Biochemist: The target is a PEP-CTERM protein-sorting domain-containing protein from Porticoccaceae, with this sequence: MKTNNFVKQLAIGLGLSAAMVGSASAATMITSFDYTQEFEWVEPINPDGVVKEGATSGVSDVDGFTKLSWGTPSSSLTSNPLQLPSSLVINPTDGDSSTPSNVLTSGSGADALFVSTDVNATTFALGPVVTHNNFVITGDSVKLQDTAAQDYVVLTPAGGGTDQIQEVTFGVEFTETTNNPDNEDACPAGVPFNGLGCGDIFALTSDLLNLATAQLFNGTTLAFLIDSFSVDGFTYDVYVAALGLGPLSEGACDAAGAGDNCIGFTTAEGESSSFQLEFAILATENIPEPATLGLLAASLLLMGLVRRRKVNGSLSA

The starting design is a 67-residue minibinder: SIEELKDELASLRAAAGLTLAEVLQAVFDVFRDAEERGRPIRPDDGDEHEFTLEILVRGARRLAAQR

Backbone model:
Amino acid sequence: MKTNNFVKQLAIGLGLSAAMVGSASAATMITSFDYTQEFEWVEPINPDGVVKEGATSGVSDVDGFTKLSWGTPSSSLTSNPLQLPSSLVINPTDGDSSTPSNVLTSGSGADALFVSTDVNATTFALGPVVTHNNFVITGDSVKLQDTAAQDYVVLTPAGGGTDQIQEVTFGVEFTETTNNPDNEDACPAGVPFNGLGCGDIFALTSDLLNLATAQLFNGTTLAFLIDSFSVDGFTYDVYVAALGLGPLSEGACDAAGAGDNCIGFTTAEGESSSFQLEFAILATENIPEPATLGLLAASLLLMGLVRRRKVNGSLSA
Amino acid sequence: SIEELKDELASLRAAAGLTLAEVLQAVFDVFRDAEERGRPIRPDDGDEHEFTLEILVRGARRLAAQR
């Protein structure tokens, strides 16, 4: 006579669960990515009269700029010896902070983005440098108020595979201090003061700086999670550190219109300040879910078959 | 030094059970308190990692004292 259907369904369920578990391949971790990174100023850029220079060329479809500049230089050669407007410049030329050198930052080989599995032994890949030139401009000058910056990164896995695209847009509030204060007390609190005036404020408005997902790499480097993706059994968490950016005073945040607890930098009048983006990827092996789902599915099938046999027996009247 | 600050931060966090997110939130309170006292905090010309650790240690100390 036939084998018990319960035993056959149990064997089928166990076989299916074993096949699903057995068909889950060993996870294969990508160990490094070559990268090409396009960082650019993008709209909205306010107000009208901010000069937009240096069309980006590279991997992004977005029209962007490598330099924003504003203002009429002060005619005083003591106050503004270079006779240049104020500017925000991406990847400035060595020895010339007012001229962008190139639209792209890239790394490969020894300079590739190496994947970490240990937050305390992590190598960061170099990103773009952003420089603010705070040169003395006339009081009636157009002054930058806000902009956005797009970071577009193409990650190419070592050993082949599909490129991964990372795209992040940062909001920026900017304040050119308009007072001609007689002393430091007239500047927003925490803003540098010198004989040329109060410094300017660059502040981020991005919600991407989520404190709940922040990480302290190597015990030294504060970085924020900006994206995650999964490939072949691993999840890759992409972190950005911005060396040179940090908390600003409440007075500076208020003056910039960035709200409480803002992050940015200040630049003294007549000086330049820079920050540099850096990136890390932390990989975590995924926990296979199919085996659990397979066992649940097998259990539900077995319960259904048992009910069917009981129902059939009861109806044999 | 960076190593001393790393060790102090790790010790404070372990002893008081502080998450990084809690310490970061406390850093903003440290900045606010300094500004209210007329001594706003600004980065100096030193090492950026050292400055970051200094403010994190101040935040962690503040939280540890509250618990």
């Amino acid at each position: 006579m036939k084998t018990n259907n319960f035993v056959k369904q149990l064997a089928i369920g166990l076989g299916l669960s074993a096949a699903m578990v057995g068909s889950a391949s060993a996870a294969t971790m990508i160990t490094s990515f070559d990268y090409t990174q396009e960082f650019e100023w993008v709209e909205p850029i306010n107000p009208d009269g901010v000069v937009k220079e240096g069309a980006t060329s590279g991997v992004s479809d977005v029209d962007g700029f490598t330099k924003l500049s504003w203002g009429t230089p002060s005619s005083s050669l003591t106050s503004n010896p270079l006779q240049l407007p104020s500017s925000l410049v991406i990847n400035p030329t060595d020895g010339d902070s007012s001229t962008p050198s190139n639209v792209l930052t890239s790394g490969s080989g020894a300079d590739a983005l190496f994947v970490s599995t240990d937050v305390n032994a992590t190598t960061f890949a170099l990103g773009p440098v952003v420089t603010h030139n705070n040169f003395v401009i006339t009081g009636d000058s157009v002054k930058l108020q806000d902009t956005a910056a797009q970071d577009y990164v193409v990650l190419t896995p070592a050993g082949g595979g599909t490129d991964q695209i990372q795209e992040v847009t940062f909001g920026v509030e900017f304040t050119e201090t308009t007072n001609n204060p007689d002393n430091e007390d007239a500047c927003p609190a925490g803003v540098p003061f010198n004989g040329l005036g109060c410094g300017d404020i660059f502040a981020l408005t991005s919600d991407l700086l989520n404190l709940a997902t922040a990480q302290l790499f190597n015990g030294t480097t504060l970085a924020f999670l900006i994206d995650s993706f999964s490939v072949d059994g691993f999840t890759y968490d992409v972190y950005v550190a911005a060396l040179g950016l940090g908390p600003l005073s409440e007075g500076a945040c208020d003056a910039a219109g960035a709200g409480d607890n803002c992050i940015g930098f200040t630049t003294a009048e007549g000086e330049s300040s820079s920050f540099q983006l850096e990136f890390a990827i932390l990989a975590t092996e995924n926990i296979p879910e199919p085996a659990t789902l397979g066992l649940l599915a097998a259990s539900l099938l077995l319960m259904g078959l048992v009910r069917r046999r009981k129902v059939n027996g009861s109806l044999s009247a | 030094s960076i190593e001393e600050l790393k060790d102090e931060l790790a010790s404070l966090r372990a002893a008081a059970g502080l998450t990084l997110a809690e310490v970061l939130q406390a850093v903003f309170d440290v900045f606010r308190d300094a500004e209210e006292r007329g001594r706003p905090i600004r980065p100096d010309d030193g090492d950026e990692h050292e400055f970051t650790l200094e403010i994190l240690v101040r935040g962690a100390r503040r939280l540890a004292a509250q618990r």

How does it sit on the target?

Structural biologist: All structures here are predicted, and each outcome comes from comparing computed interfaces rather than from measurement. The binder's second helix lays L20 against target A214, Q215 and L216, and L24 against target L211 and L222. Further along, V27, F28 and F31 gather around target P247, while R32 and E35 meet target E250. The following loop rests P40 and R42 on the target loop spanning A189 to P192. K6 in the first helix and H49 in the third lie near target T220.

Biochemist: What happens with L24I and E35W?

Structural biologist: That variant scores far below the parent sequence, meaning the best design so far. I24 keeps leucine's contacts with target L211 and L222. W35 touches target A189 and G251, but loses glutamate's hydrogen bonds to the backbone of E250 and G251. That loss is a plausible cause, though isoleucine also suits a helix less well than leucine.

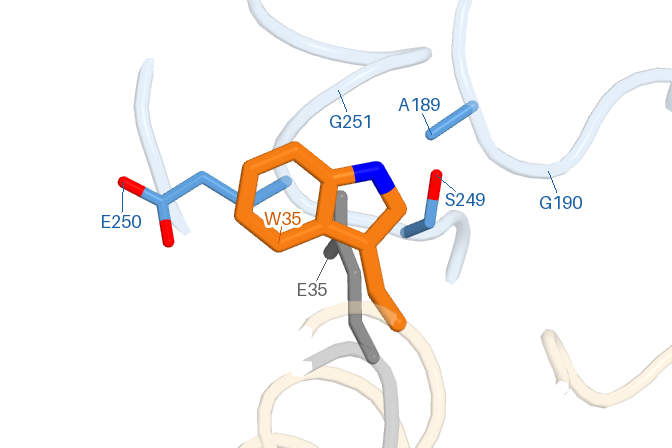
E35W beside target A189, E250 and G251, with the old side chain gray, the new one orange and target residues blue. These views use one predicted model apiece and draw its polar contacts as dashes; the text counts only contacts that most of the models share.

Biochemist: And A21L with R42A?

Structural biologist: The pair scores far below the parent sequence. A21, in the second helix, only grazes target L211 and A212, while R42 lies along target G190, V191 and P192. Leucine adds bulk and alanine removes reach, but the variant cannot be placed reliably, so there are no new contacts to explain the result.

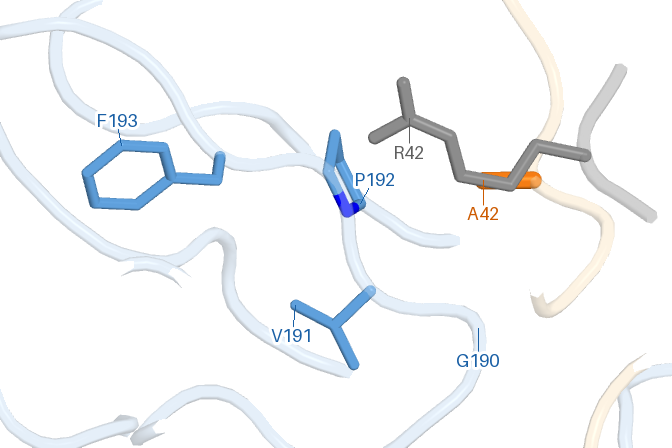
R42A with target G190, V191, P192 and F193.

Biochemist: What about R42I with H49M?

Structural biologist: This also scores far below the parent sequence. H49 normally sits against target T220, T221 and L243 and hydrogen-bonds to T221, a bond methionine is poorly equipped to replace. Isoleucine shortens the side chain facing target G190 to P192. Either could matter, but the predicted arrangement is too uncertain to say.

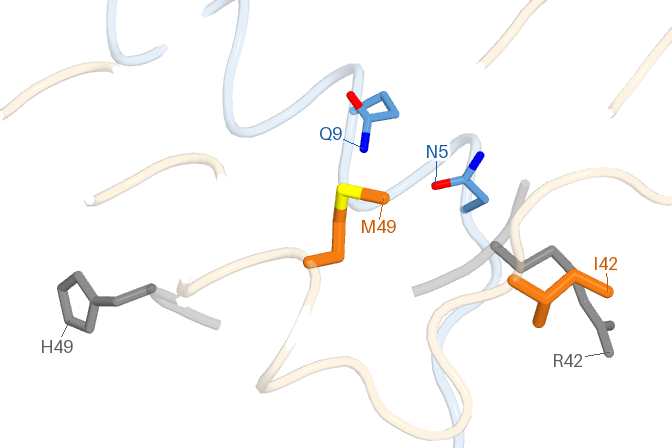
R42I and H49M, with the old binder laid onto the new pose and target N5 and Q9 drawn.

Biochemist: How do K6Y and E48Y fare?

Structural biologist: They score far below the parent sequence. K6 hydrogen-bonds to the backbone of target N218, and E48, in the third helix, touches target G244. Bulky rings may fit these loops less readily than flexible, charged chains, although without a trustworthy pose that remains a guess.

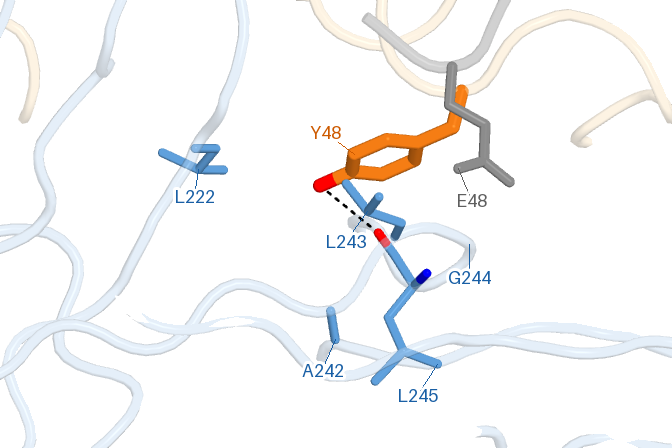
E48Y near target L222, L243, G244 and L245.

Biochemist: Suppose the edits are K6A and L24F?

Structural biologist: The variant scores below the parent sequence. Alanine gives up the hydrogen bond to target N218. F24 keeps target L211 and L222 and reaches F224, P247 and I263 too, but binder F28 loses target I263, and H49 trades its bond to target T221 for one to the T220 backbone. The larger ring may be taking space from F28.

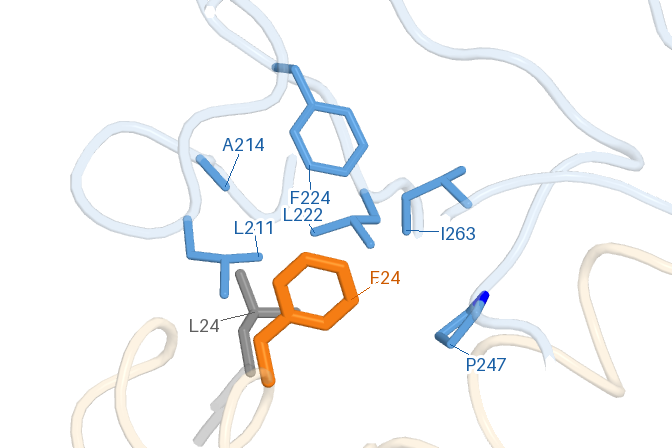
L24F among target L211, L222, F224, P247 and I263.

Biochemist: What do R32F and E48D do?

Structural biologist: Together they score far below the parent sequence. F32 still touches target E250 but cannot form arginine's salt bridge, and D48 meets target L243 instead of G244. The binder shifts, with K6 and E35 losing their bonds to the backbone of target N218 and E250, respectively. The salt bridge may help position the helix, though its effect is not isolated.

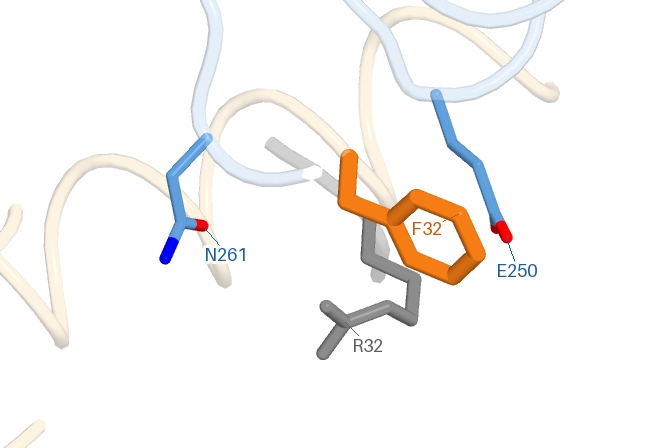
R32F beside target E250 and N261.

Biochemist: And A21P with P43Q?

Structural biologist: This variant scores above the parent sequence, and both edits are carried forward. P21 settles against target L211 and A212, which alanine hardly reaches. Proline is often tolerated near the start of a helix, and its compact ring plausibly suits this nonpolar patch. In the binder's loop, P43 has no consistent partner, whereas Q43 hydrogen-bonds to the backbone of target G244. Either new contact could contribute.

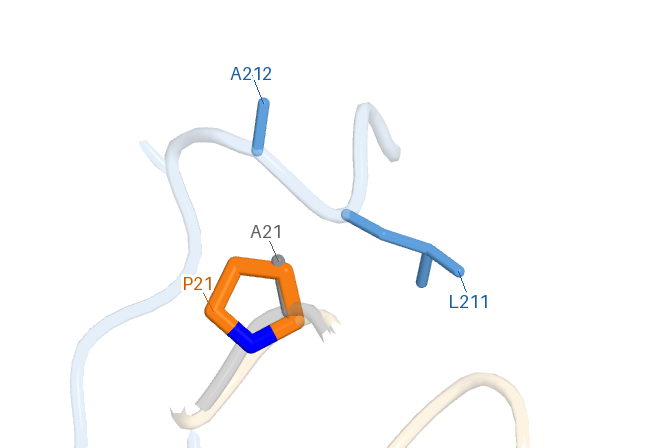
A21P with target L211 and A212.

Biochemist: From there, what about L20I and R42P?

Structural biologist: They score about level with the parent sequence, which stays as it is. I20 covers the same target residues as leucine, A214 to L216. P42 loses arginine's contact with target G190 and its bond to the V191 backbone. Other contacts come and go, including a new bond from binder Q25 to target N261, so gains may offset losses.

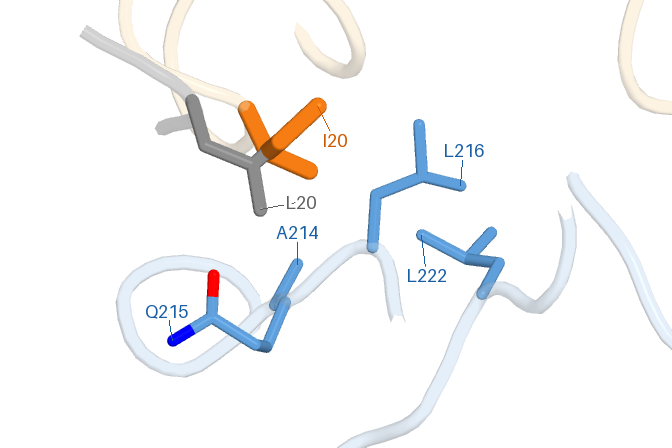
L20I beside target A214, Q215, L216 and L222.

Biochemist: How does F31N with H49L compare?

Structural biologist: It scores far below the parent sequence. F31 rests on target P247, a favorable pairing of aromatic ring and proline, while the smaller, polar N31 scarcely reaches it. L49 touches target T220 but loses histidine's bond to T221 and contact with L243. Two separate patches lose contacts, and either could account for the drop.

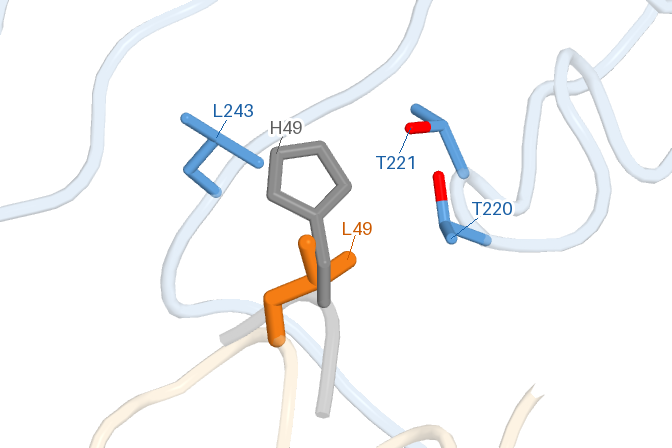
H49L with target T220, T221 and L243.

Biochemist: What happens with R42Y and D45Q?

Structural biologist: The result scores above the parent sequence and replaces it. Where R42 touches target G190 and bonds to the V191 backbone, Y42 lies across G190, V191 and P192, a surface that may suit a flat ring. Binder Q43 also gains target F265. Neither aspartate nor glutamine at loop position 45 makes a lasting contact, but removing a charge could still matter, so tyrosine cannot take sole credit.

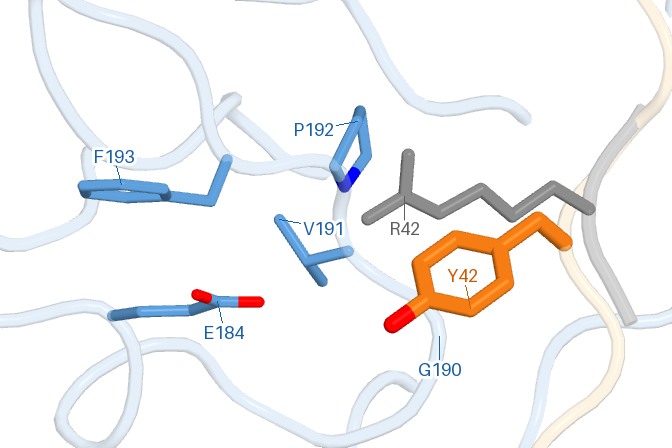
R42Y near target E184, G190, V191 and P192.

Biochemist: And L24Q with F28S?

Structural biologist: That pair scores far below the parent sequence. L24 contacts target L211, L222 and F224, and Q24 keeps only L211. F28 spans target L211, P247, N261 and I263, whereas S28 touches E250 and hydrogen-bonds to N261. The new polar contacts apparently cannot make up for the lost hydrophobic packing at the center of the interface.

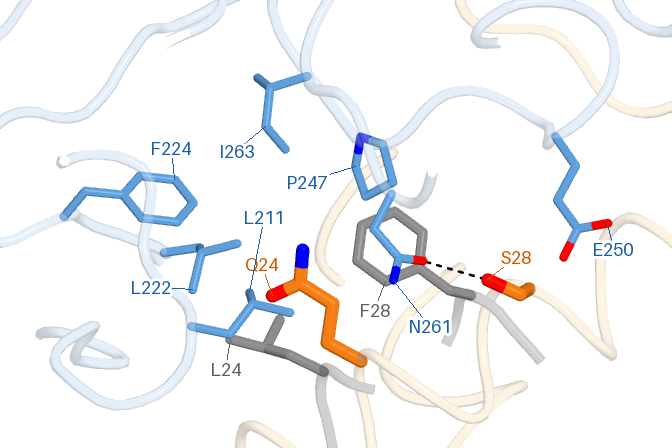
L24Q and F28S among target L211, L222, F224, P247, N261 and I263.

Biochemist: What about L20T and E35K?

Structural biologist: They score far below the parent sequence. Threonine offers less nonpolar surface than leucine to target A214 through L216. Lysine might look attractive beside target E250, but E35 accepts hydrogen bonds from the backbone of E250 and G251, which a lysine side chain cannot do. No dependable placement emerges, so these explanations rest on the old contacts alone.

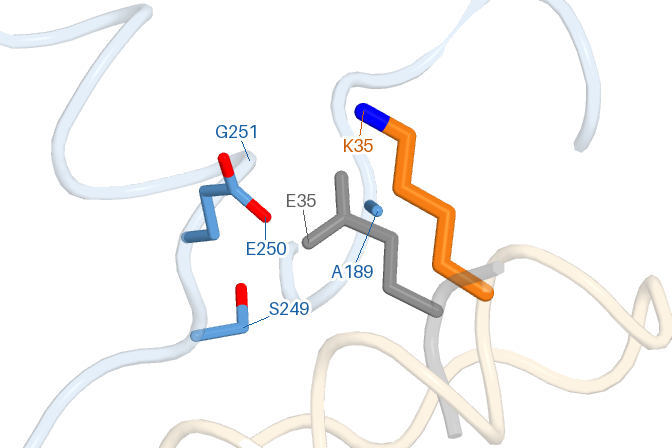
E35K beside target A189, S249, E250 and G251.

Biochemist: How do Y42K and H49Q fare?

Structural biologist: This variant scores below the parent sequence. K42 gains a salt bridge to target E184 but loses tyrosine's contacts with V191 and P192. Q49 preserves the bond to target T221 and adds one to the T220 backbone. Meanwhile, binder L24, F28 and T52 each lose a hydrophobic partner, so lost packing may outweigh the added polar bonds.

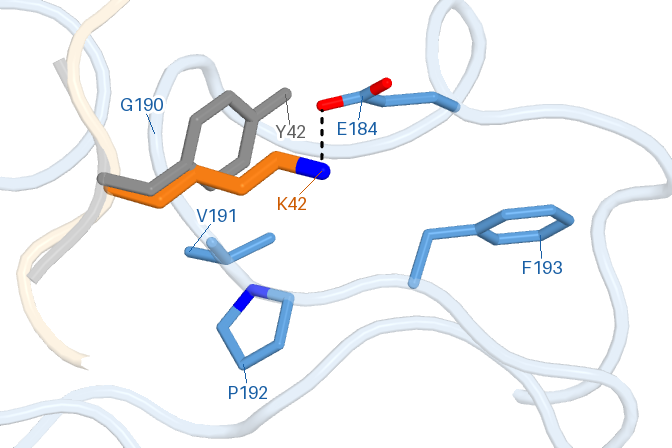
Y42K with target E184, G190, V191 and P192.

Biochemist: Suppose the edits are I2T and Y42V?

Structural biologist: The variant scores about the same as the parent sequence and is not kept. Position 2, in the first helix, only brushes target T220 either way. V42 loses target V191 but retains G190 and P192, and binder Q45 gains a bond to the backbone of target G244. In this setting, an aromatic ring at 42 seems dispensable.

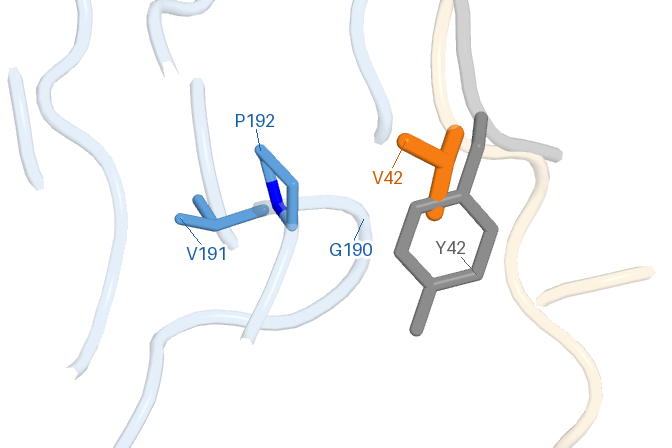
Y42V beside target G190, V191 and P192.

Biochemist: And L24F with P40H?

Structural biologist: These score far below the parent sequence. F24 again extends to target P247 and I263, while binder F28 loses target I263 and L211, and P21 also loses L211. P40 rests on target A189 and G190, whereas H40 touches E184 and A189 and bonds to the G190 backbone. Both variants containing F24 separate F28 from I263, which suggests crowding, though neither tests that edit alone.

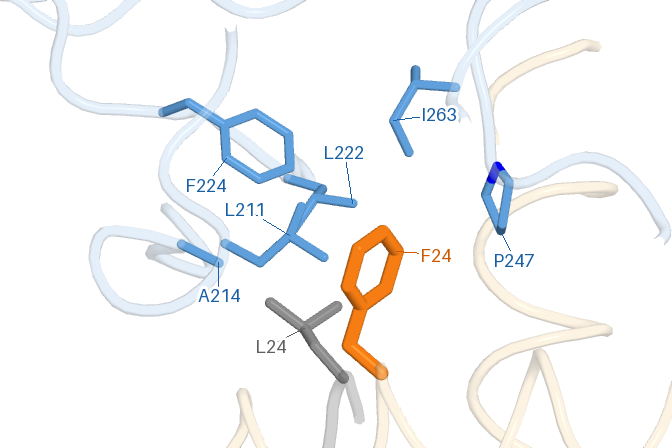
L24F with target L211, L222, F224, P247 and I263.

Biochemist: Which design comes out best overall?

Structural biologist: The one carrying A21P, R42Y, P43Q and D45Q. It scores far above the starting design, and its interface is predicted with confidence. Its sequence is: SIEELKDELASLRAAAGLTLPEVLQAVFDVFRDAEERGRPIYQDQGDEHEFTLEILVRGARRLAAQR

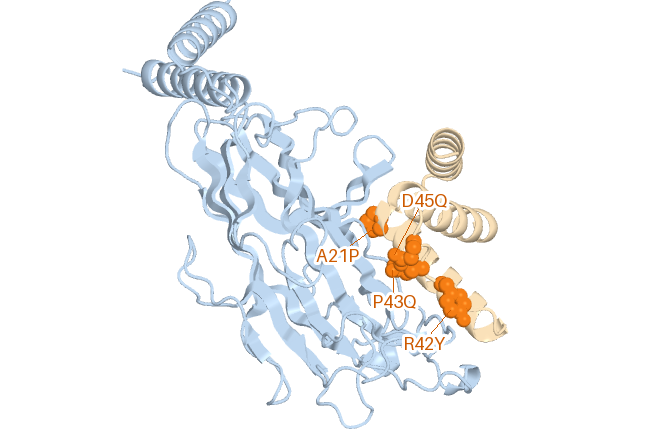
The whole final complex, with the target pale blue, the binder pale orange and side chains that differ from the start as orange spheres.

Biochemist: So what does this target want from a binder?

Structural biologist: The predictions favor a hydrophobic helix face against target L211, L216, L222, F224, P247 and I263. That means leucine or isoleucine at binder position 20, compact proline at 21, leucine at 24, and phenylalanine at 28 and 31. Around it, they favor specific polar pairings: K6 with the backbone of target N218, R32 with target E250, E35 with the backbone of target E250 and G251, and H49 with target T221. In the binder's loop, they favor tyrosine or valine at 42 against target G190 and P192, and glutamine at 43, which in the final design touches target L248 and F265 and bonds to the G264 backbone.

Because the edits come in pairs, these individual preferences are inferences. The predictions argue against polar residues on the hydrophobic face, a larger ring at 24, and replacements that remove the polar bonds at 6, 32, 35 or 49. They also disfavor gaining a contact at one position when its neighbors lose their packing in exchange.